# Substitutions in a minibinder against a YdhG-like protein

The target is a YdhG-like domain-containing protein from Spirochaetota.

Target sequence: MATDKNFTDIDEYIAGCAPELRGRLVELRRFIQELVPEATEAINYRLPTFRLNGDLVYFAAFKNHTGFYPLPEAIETFKDELAGYTMGKGSIQFPHDQPLPFDLIAKLVRHRVAENLAKPAKRERRKPD

Starting binder: MKELLEEISKVEGDKLLVFFEYFLELIGDKSDEAKEAYEMLQKRVKNPKIKKDVKEIYEEYLKKLAASQ

Backbone model:
Amino acid sequence: MATDKNFTDIDEYIAGCAPELRGRLVELRRFIQELVPEATEAINYRLPTFRLNGDLVYFAAFKNHTGFYPLPEAIETFKDELAGYTMGKGSIQFPHDQPLPFDLIAKLVRHRVAENLAKPAKRERRKPD
Amino acid sequence: MKELLEEISKVEGDKLLVFFEYFLELIGDKSDEAKEAYEMLQKRVKNPKIKKDVKEIYEEYLKKLAASQ
Repeated sequence: MATDKNFTDIDEYIAGCAPELRGRLVELRRFIQELVPEATEAINYRLPTFRLNGDLVYFAAFKNHTGFYPLPEAIETFKDELAGYTMGKGSIQFPHDQPLPFDLIAKLVRHRVAENLAKPAKRERRKPD
Repeated sequence: MKELLEEISKVEGDKLLVFFEYFLELIGDKSDEAKEAYEMLQKRVKNPKIKKDVKEIYEEYLKKLAASQ
């Protein structure tokens, strides 16, 4: 299971997933890359991460769903459109027996982009010692 | 699994919620590992030095496991 290993980047993460999931994860990753070309990628605590002025969104592969983590304010903003999905306060579960809802994902990601870019708080680079 | 829980316990702010919910989903997919992590969560909830907001998140998770939801 890919979720238990310490991968160094999203390429390794996807390669470690079950073969039937890789296409879906590549599709999600490419969609976000095209939507936010300025974003960078990372692995945070084993979780694939996009970053733009801080963490932007996260995703993960599970046996029967893709986990998507656009943080609580984005979920609350679009909760009526998300009502058909299993949700936590900061998480959404996209079942693998359904296509990814890219129109909703775009709304969530754009909301996160706006939140990160609008914040006047200092966005410190990696703190020096 | 124990190492992941220790890493998550050090996370603060908005990230704590994301990583905790990720961890809940990870446990839900792996029944053998879920039992071990459940036991670790029970111990962490009983620690009197745990931060209040972290404790509330762990207690919410324990309620979900007990309700099988």

All structures and binding effects described here are computed predictions, not measurements.

## Trial 1: E21D

Binder E21, on helix 2, lies against target G88, K89 and S91, hydrogen-bonding to the K89–S91 backbone and the S91 side chain. What happens when this acid is shortened?

Result: The modelled interface improves, making this design the current lead. D21 keeps the hydrogen bonds but stops packing against target K89, which binder E60 now leans on. Binder E7 gains a salt bridge with target R46, so the benefit may be indirect.

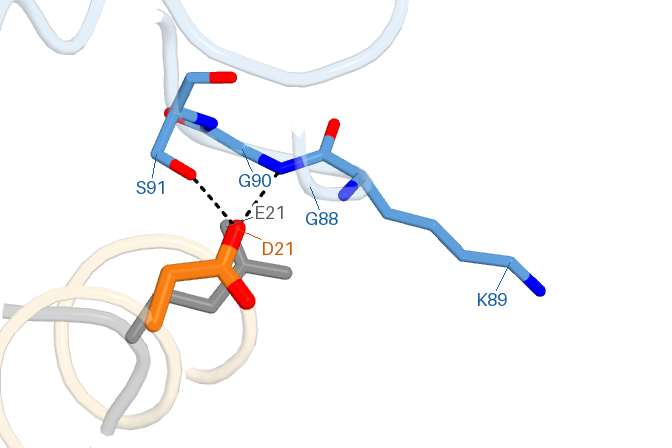
E21D beside target G88–S91, with the old side chain gray, the new one orange and target residues blue. Throughout, dashed lines are the polar contacts of just the one model drawn; only those that persist from model to model count as bonds in the text.

## Trial 2: Y22P

Binder Y22, on helix 2, rests against target L47, A60, F62 and Y69. How does proline fare here?

Result: Y22P is predicted to destabilize the complex severely and is dropped. No reliable bound arrangement emerges. Proline lacks a backbone amide hydrogen and probably disrupts the helix.

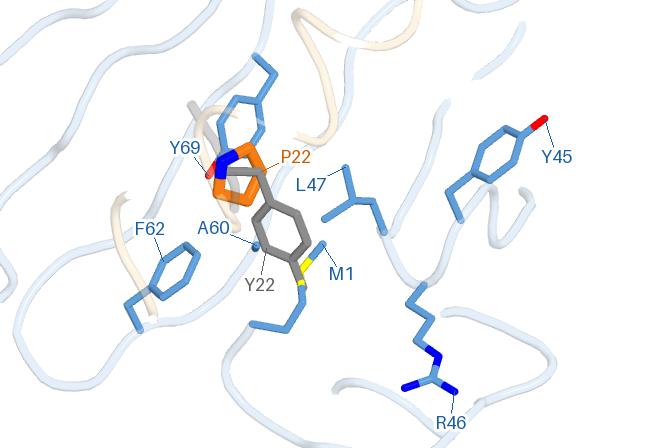
Y22P with target L47, A60, F62 and Y69.

## Trial 3: D14Y and Y22M

On binder helix 2, D14 touches target P72, while Y22 covers the target's hydrophobic patch around L47. What do tyrosine at 14 and methionine at 22 do together?

Result: Predicted binding is about the same, and the current lead stays. Y14 still touches target P72, M22 reaches only target L47 and Y69, and target K89 trades binder E60 for D53 and E56. Methionine may be an adequate nonpolar substitute, though the substitutions could offset each other.

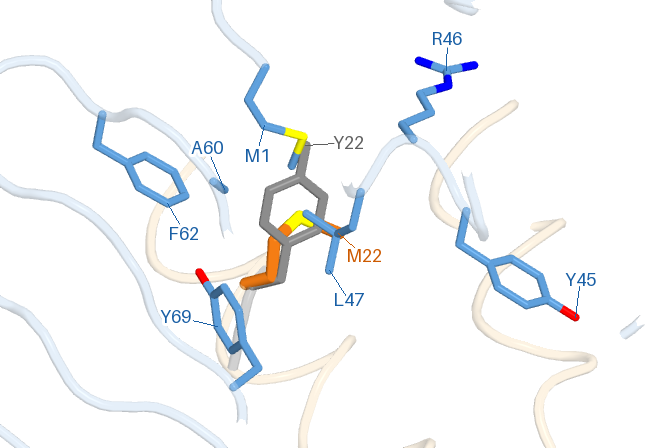
Y22M with target L47, A60, F62 and Y69.

## Trial 4: Y22V

What if small, branched valine replaces binder Y22, whose ring spans target L47, A60, F62 and Y69?

Result: The modelled interface holds roughly steady, leaving the current lead in place. V22 touches target L47 and Y69, while binder L4 and E7 lose target R46. Nonpolar contact with L47 and Y69 may matter more than size.

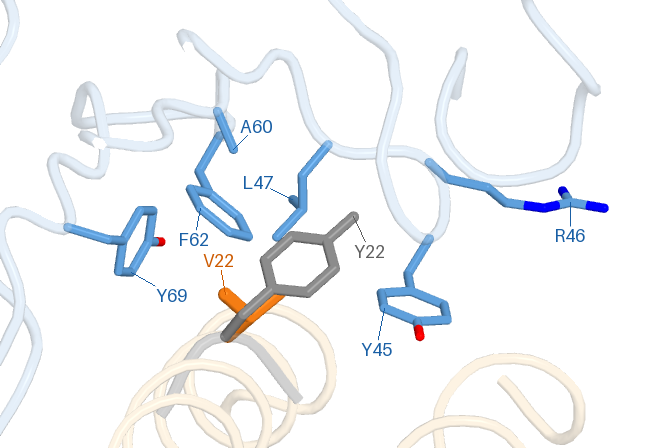
Y22V with target L47, A60, F62 and Y69.

## Trial 5: E25L

Binder E25, on helix 2, contacts target F62, Y69 and Q93 and hydrogen-bonds to target H65 and Y69. How does leucine compare?

Result: E25L is predicted to diminish binding and is not kept. L25 touches only target F62. The likely cost is the two hydrogen bonds, which a hydrocarbon side chain cannot make.

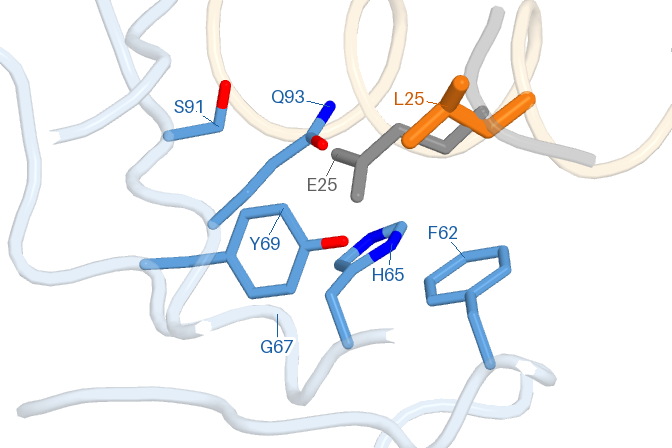
E25L with target F62, H65, Y69 and Q93.

## Trial 6: F19L and Y22F

On binder helix 2, F19 meets target Y45, L47 and Y58, and Y22 meets target L47, A60, F62 and Y69. What follows from placing leucine at 19 and removing the hydroxyl at 22?

Result: The pair is predicted to boost binding greatly and enters the current lead. L19 touches only target Y45, while F22 retains target L47, F62 and Y69. Binder M1, K15 and L26 gain contacts with target D4, Y45 and A2, respectively. Two trimmer nonpolar side chains may let the helix settle better, but neither can be credited alone.

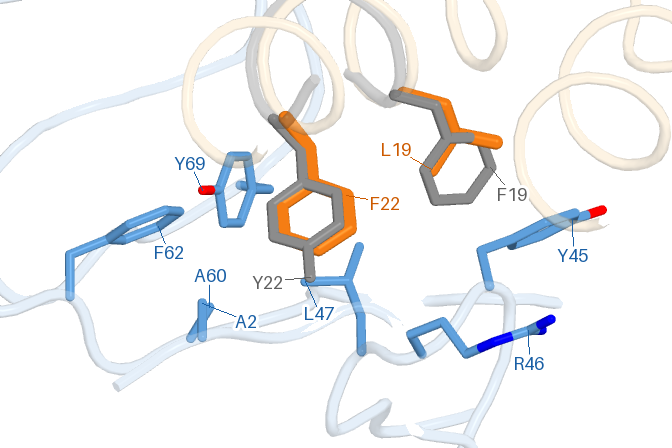
Y22F and F19L with target Y45, L47, F62 and Y69.

## Trial 7: L26F

Binder L26, late in helix 2, sits against target A2, T3 and D4. What does an aromatic ring do here?

Result: The modelled interface deteriorates, so L26 stays. F26 touches only target T3, binder M1 loses target D4, and binder E7 loses its salt bridge to target R46. The ring may be too bulky beside the target's N-terminus.

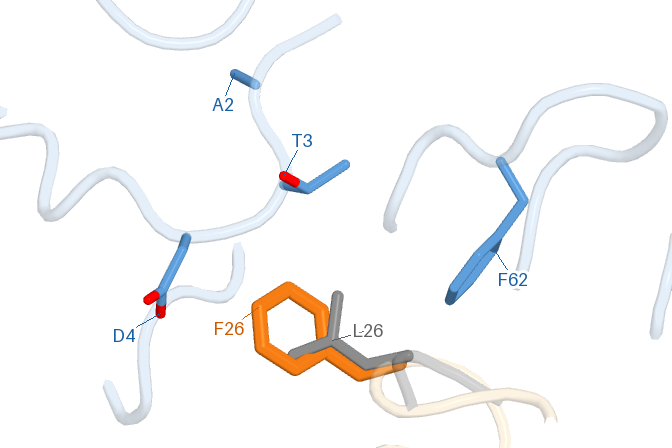
L26F with target A2, T3, D4 and F62.

## Trial 8: D21E

Binder D21 now hydrogen-bonds to the backbone of target K89 and G90 and to the S91 side chain. What happens if glutamate returns?

Result: The reversal is predicted to stabilize the complex and joins the current lead. E21 adds packing against target G88 and K89 and regains the S91 backbone bond lost in trial 6. The preferred length apparently depends on context: with binder L19 and F22 present, the longer acid seems to reach this loop better.

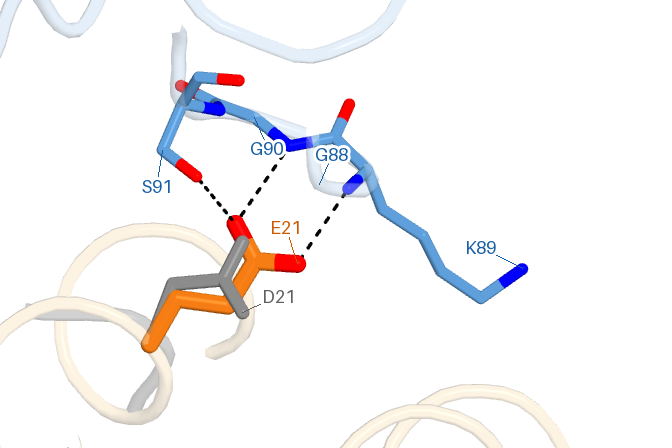
D21E with target G88, K89, G90 and S91.

## Trial 9: L26E and D53L

Binder L26 touches target A2 and T3, and D53, on binder helix 4, forms a salt bridge with target K89. What if the first becomes acidic and the second nonpolar?

Result: Together they are predicted to diminish binding, and neither is kept. E26 only grazes target F62, while L53 touches target K89 without pairing with its charge. Binder E3 and E7 also lose their salt bridges to target R46. Either substitution could be responsible.

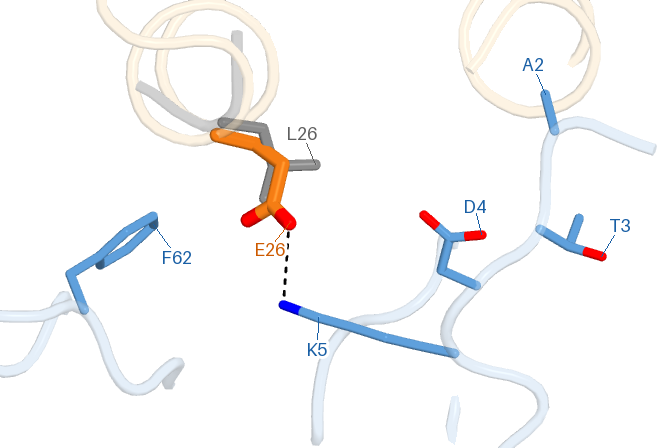
L26E with target A2, T3 and F62.

## Trial 10: L19A and D53K

Binder L19 leans on target Y45, and binder D53 pairs with target K89. What comes of shrinking one and reversing the other's charge?

Result: This combination is predicted to destabilize the complex, so the current lead stands. A19 still touches target Y45, K53 has no lasting target contact, and binder K15 loses its salt bridge to target D55. Repulsion from K89 and thinner packing at 19 are both plausible causes.

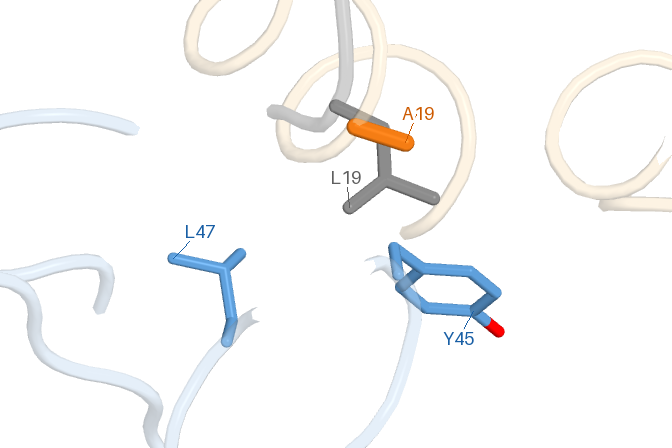
L19A with target Y45 and L47.

## Trial 11: L19H

Target Y45 is the only partner of binder L19. How does histidine behave in its place?

Result: The modelled interface deteriorates sharply, and L19 is retained. H19 touches more of the target, meeting N44, Y45 and L47, but binder M1 and K15 lose target D4 and Y45, respectively. Burying a polar ring without a hydrogen bond to the target probably outweighs the added contact.

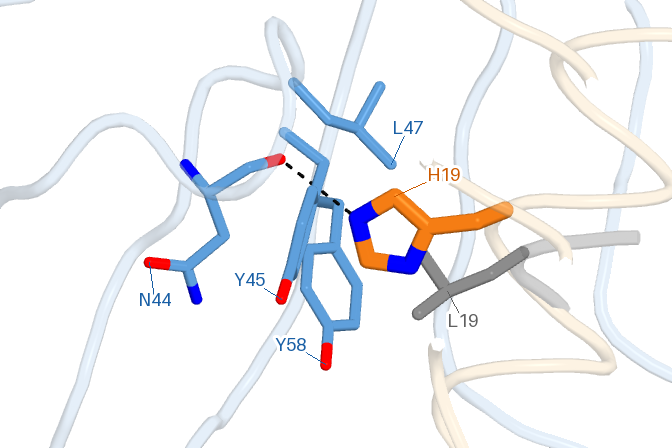
L19H with target N44, Y45, L47 and Y58.

## Trial 12: V18I

Binder V18, on helix 2, nestles among target Y58, Y69, L71 and G90. What does one more carbon do?

Result: V18I is predicted to diminish binding and is set aside. I18 has the same partners, while binder K15 loses target Y45 and binder F22 gains target R46. The site may already be full, though the contacts give no clear explanation.

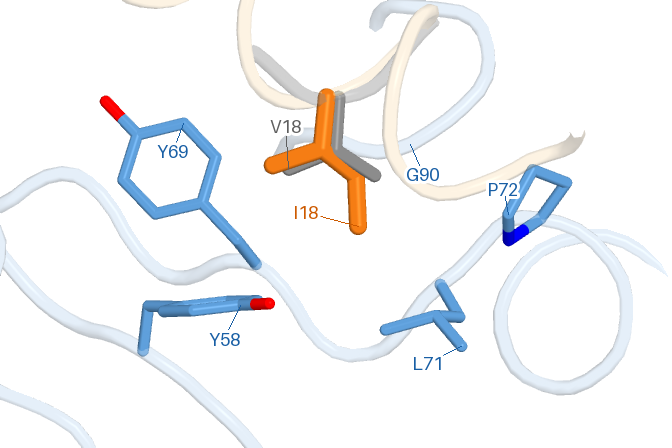
V18I with target Y58, Y69, L71 and G90.

## Trial 13: F22N

Binder F22 lies across target L47, F62 and Y69. What is the effect of a small polar amide?

Result: Asparagine is predicted to destabilize the complex greatly, so F22 remains. N22 touches target L47 and Y69 and hydrogen-bonds to Y69, but loses F62. Since valine gave up F62 without an evident penalty, polarity in a hydrophobic patch is the likelier problem.

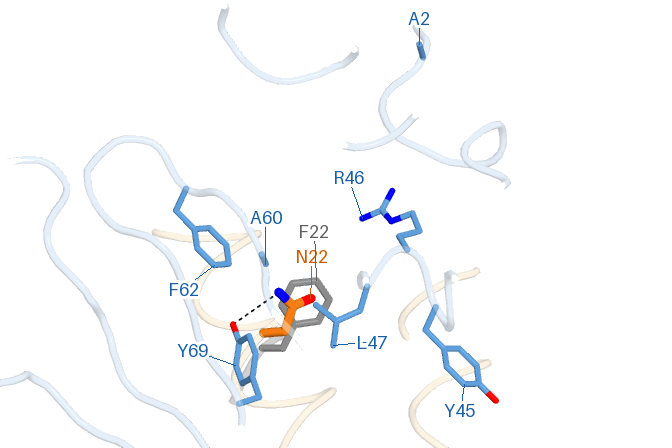
F22N with target L47, F62 and Y69.

## Trial 14: K10R

Binder K10, on helix 1, has no persistent target contact. What happens with arginine?

Result: Predicted binding is essentially unchanged, and the current lead keeps K10. R10 finds no steady partner either, which probably explains why this charge-preserving swap matters little.

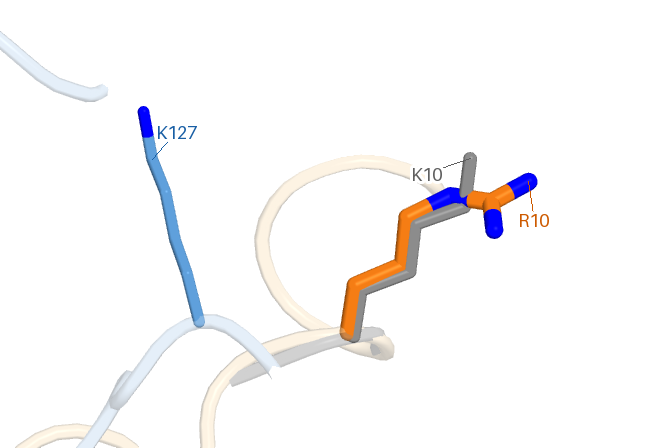
K10R with target K127.

## Trial 15: E21D and E56N

Binder E21 grips target G88–S91, and E56, on binder helix 4, forms a salt bridge with target K89. What if the first is shortened and the second becomes a neutral amide?

Result: The modelled interface deteriorates, and both substitutions are discarded. D21 keeps hydrogen bonds to the target's K89 backbone and S91 side chain but loses those to the G90 and S91 backbone. N56 makes no consistent contact. Trial 8 suggests that aspartate bears some of the cost, and the lost salt bridge may add to it.

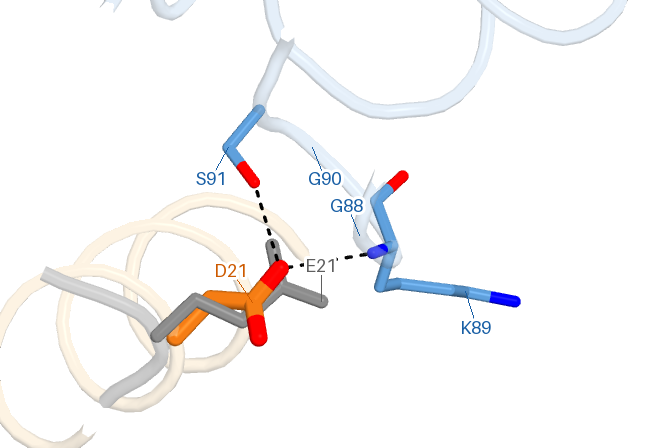
E21D with target G88, K89, G90 and S91.

## Trial 16: E7W

Binder E7, on helix 1, touches target Y45 and forms a salt bridge with target R46. How does tryptophan compare?

Result: E7W is predicted to diminish binding and is not adopted. W7 keeps target Y45 but cannot form the salt bridge, while binder L4 loses target R46 and binder M1 loses target D4. Both lost charge and added bulk may contribute.

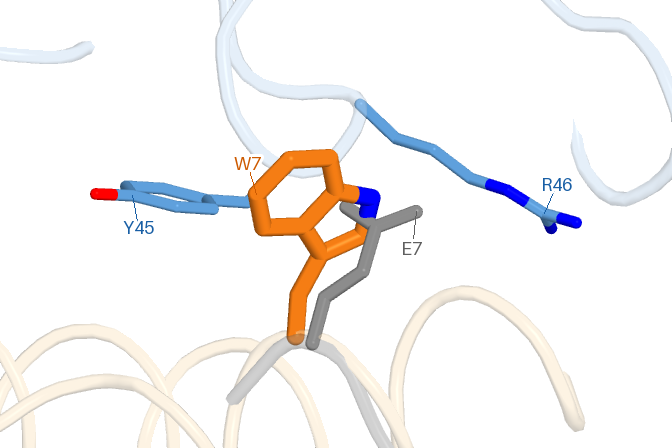
E7W with target Y45 and R46.

## The final design

The best design is the current lead from trial 8. It differs from the start only by F19L and Y22F, which together are predicted to boost binding greatly, and its interface is modelled with confidence.

Final binder: MKELLEEISKVEGDKLLVLFEFFLELIGDKSDEAKEAYEMLQKRVKNPKIKKDVKEIYEEYLKKLAASQ

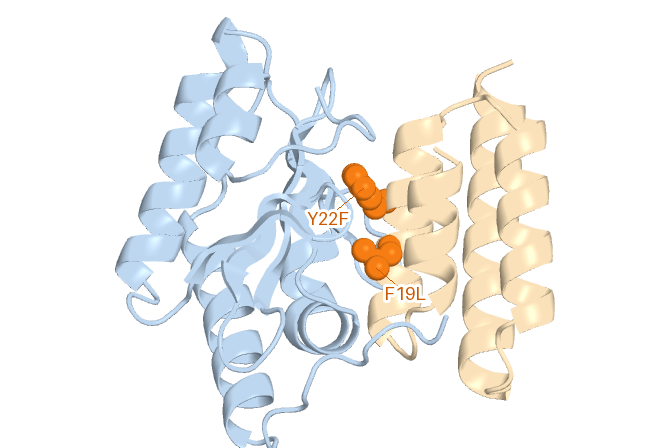
The final complex, with the target pale blue, the binder pale orange and the side chains changed by F19L and Y22F as orange spheres.

## What this target wants

The predictions favor a nonpolar face on binder helix 2: valine at 18 against target Y58, Y69 and L71, leucine at 19 against Y45, phenylalanine at 22 across L47, F62 and Y69, and leucine at 26 beside the target's N-terminus.

Around that face they favor acids. Binder position 21 hydrogen-bonds to target K89–S91, with glutamate preferred once L19 and F22 are present. Glutamate also outperforms tryptophan at 7, opposite target R46, and leucine at 25, although the final model lacks E25's earlier hydrogen bonds. Binder D53 and E56 appear useful against target K89, but were changed only alongside other positions.

The predictions argue most strongly against proline or asparagine at 22 and histidine at 19, and also against extra bulk at 18 or 26.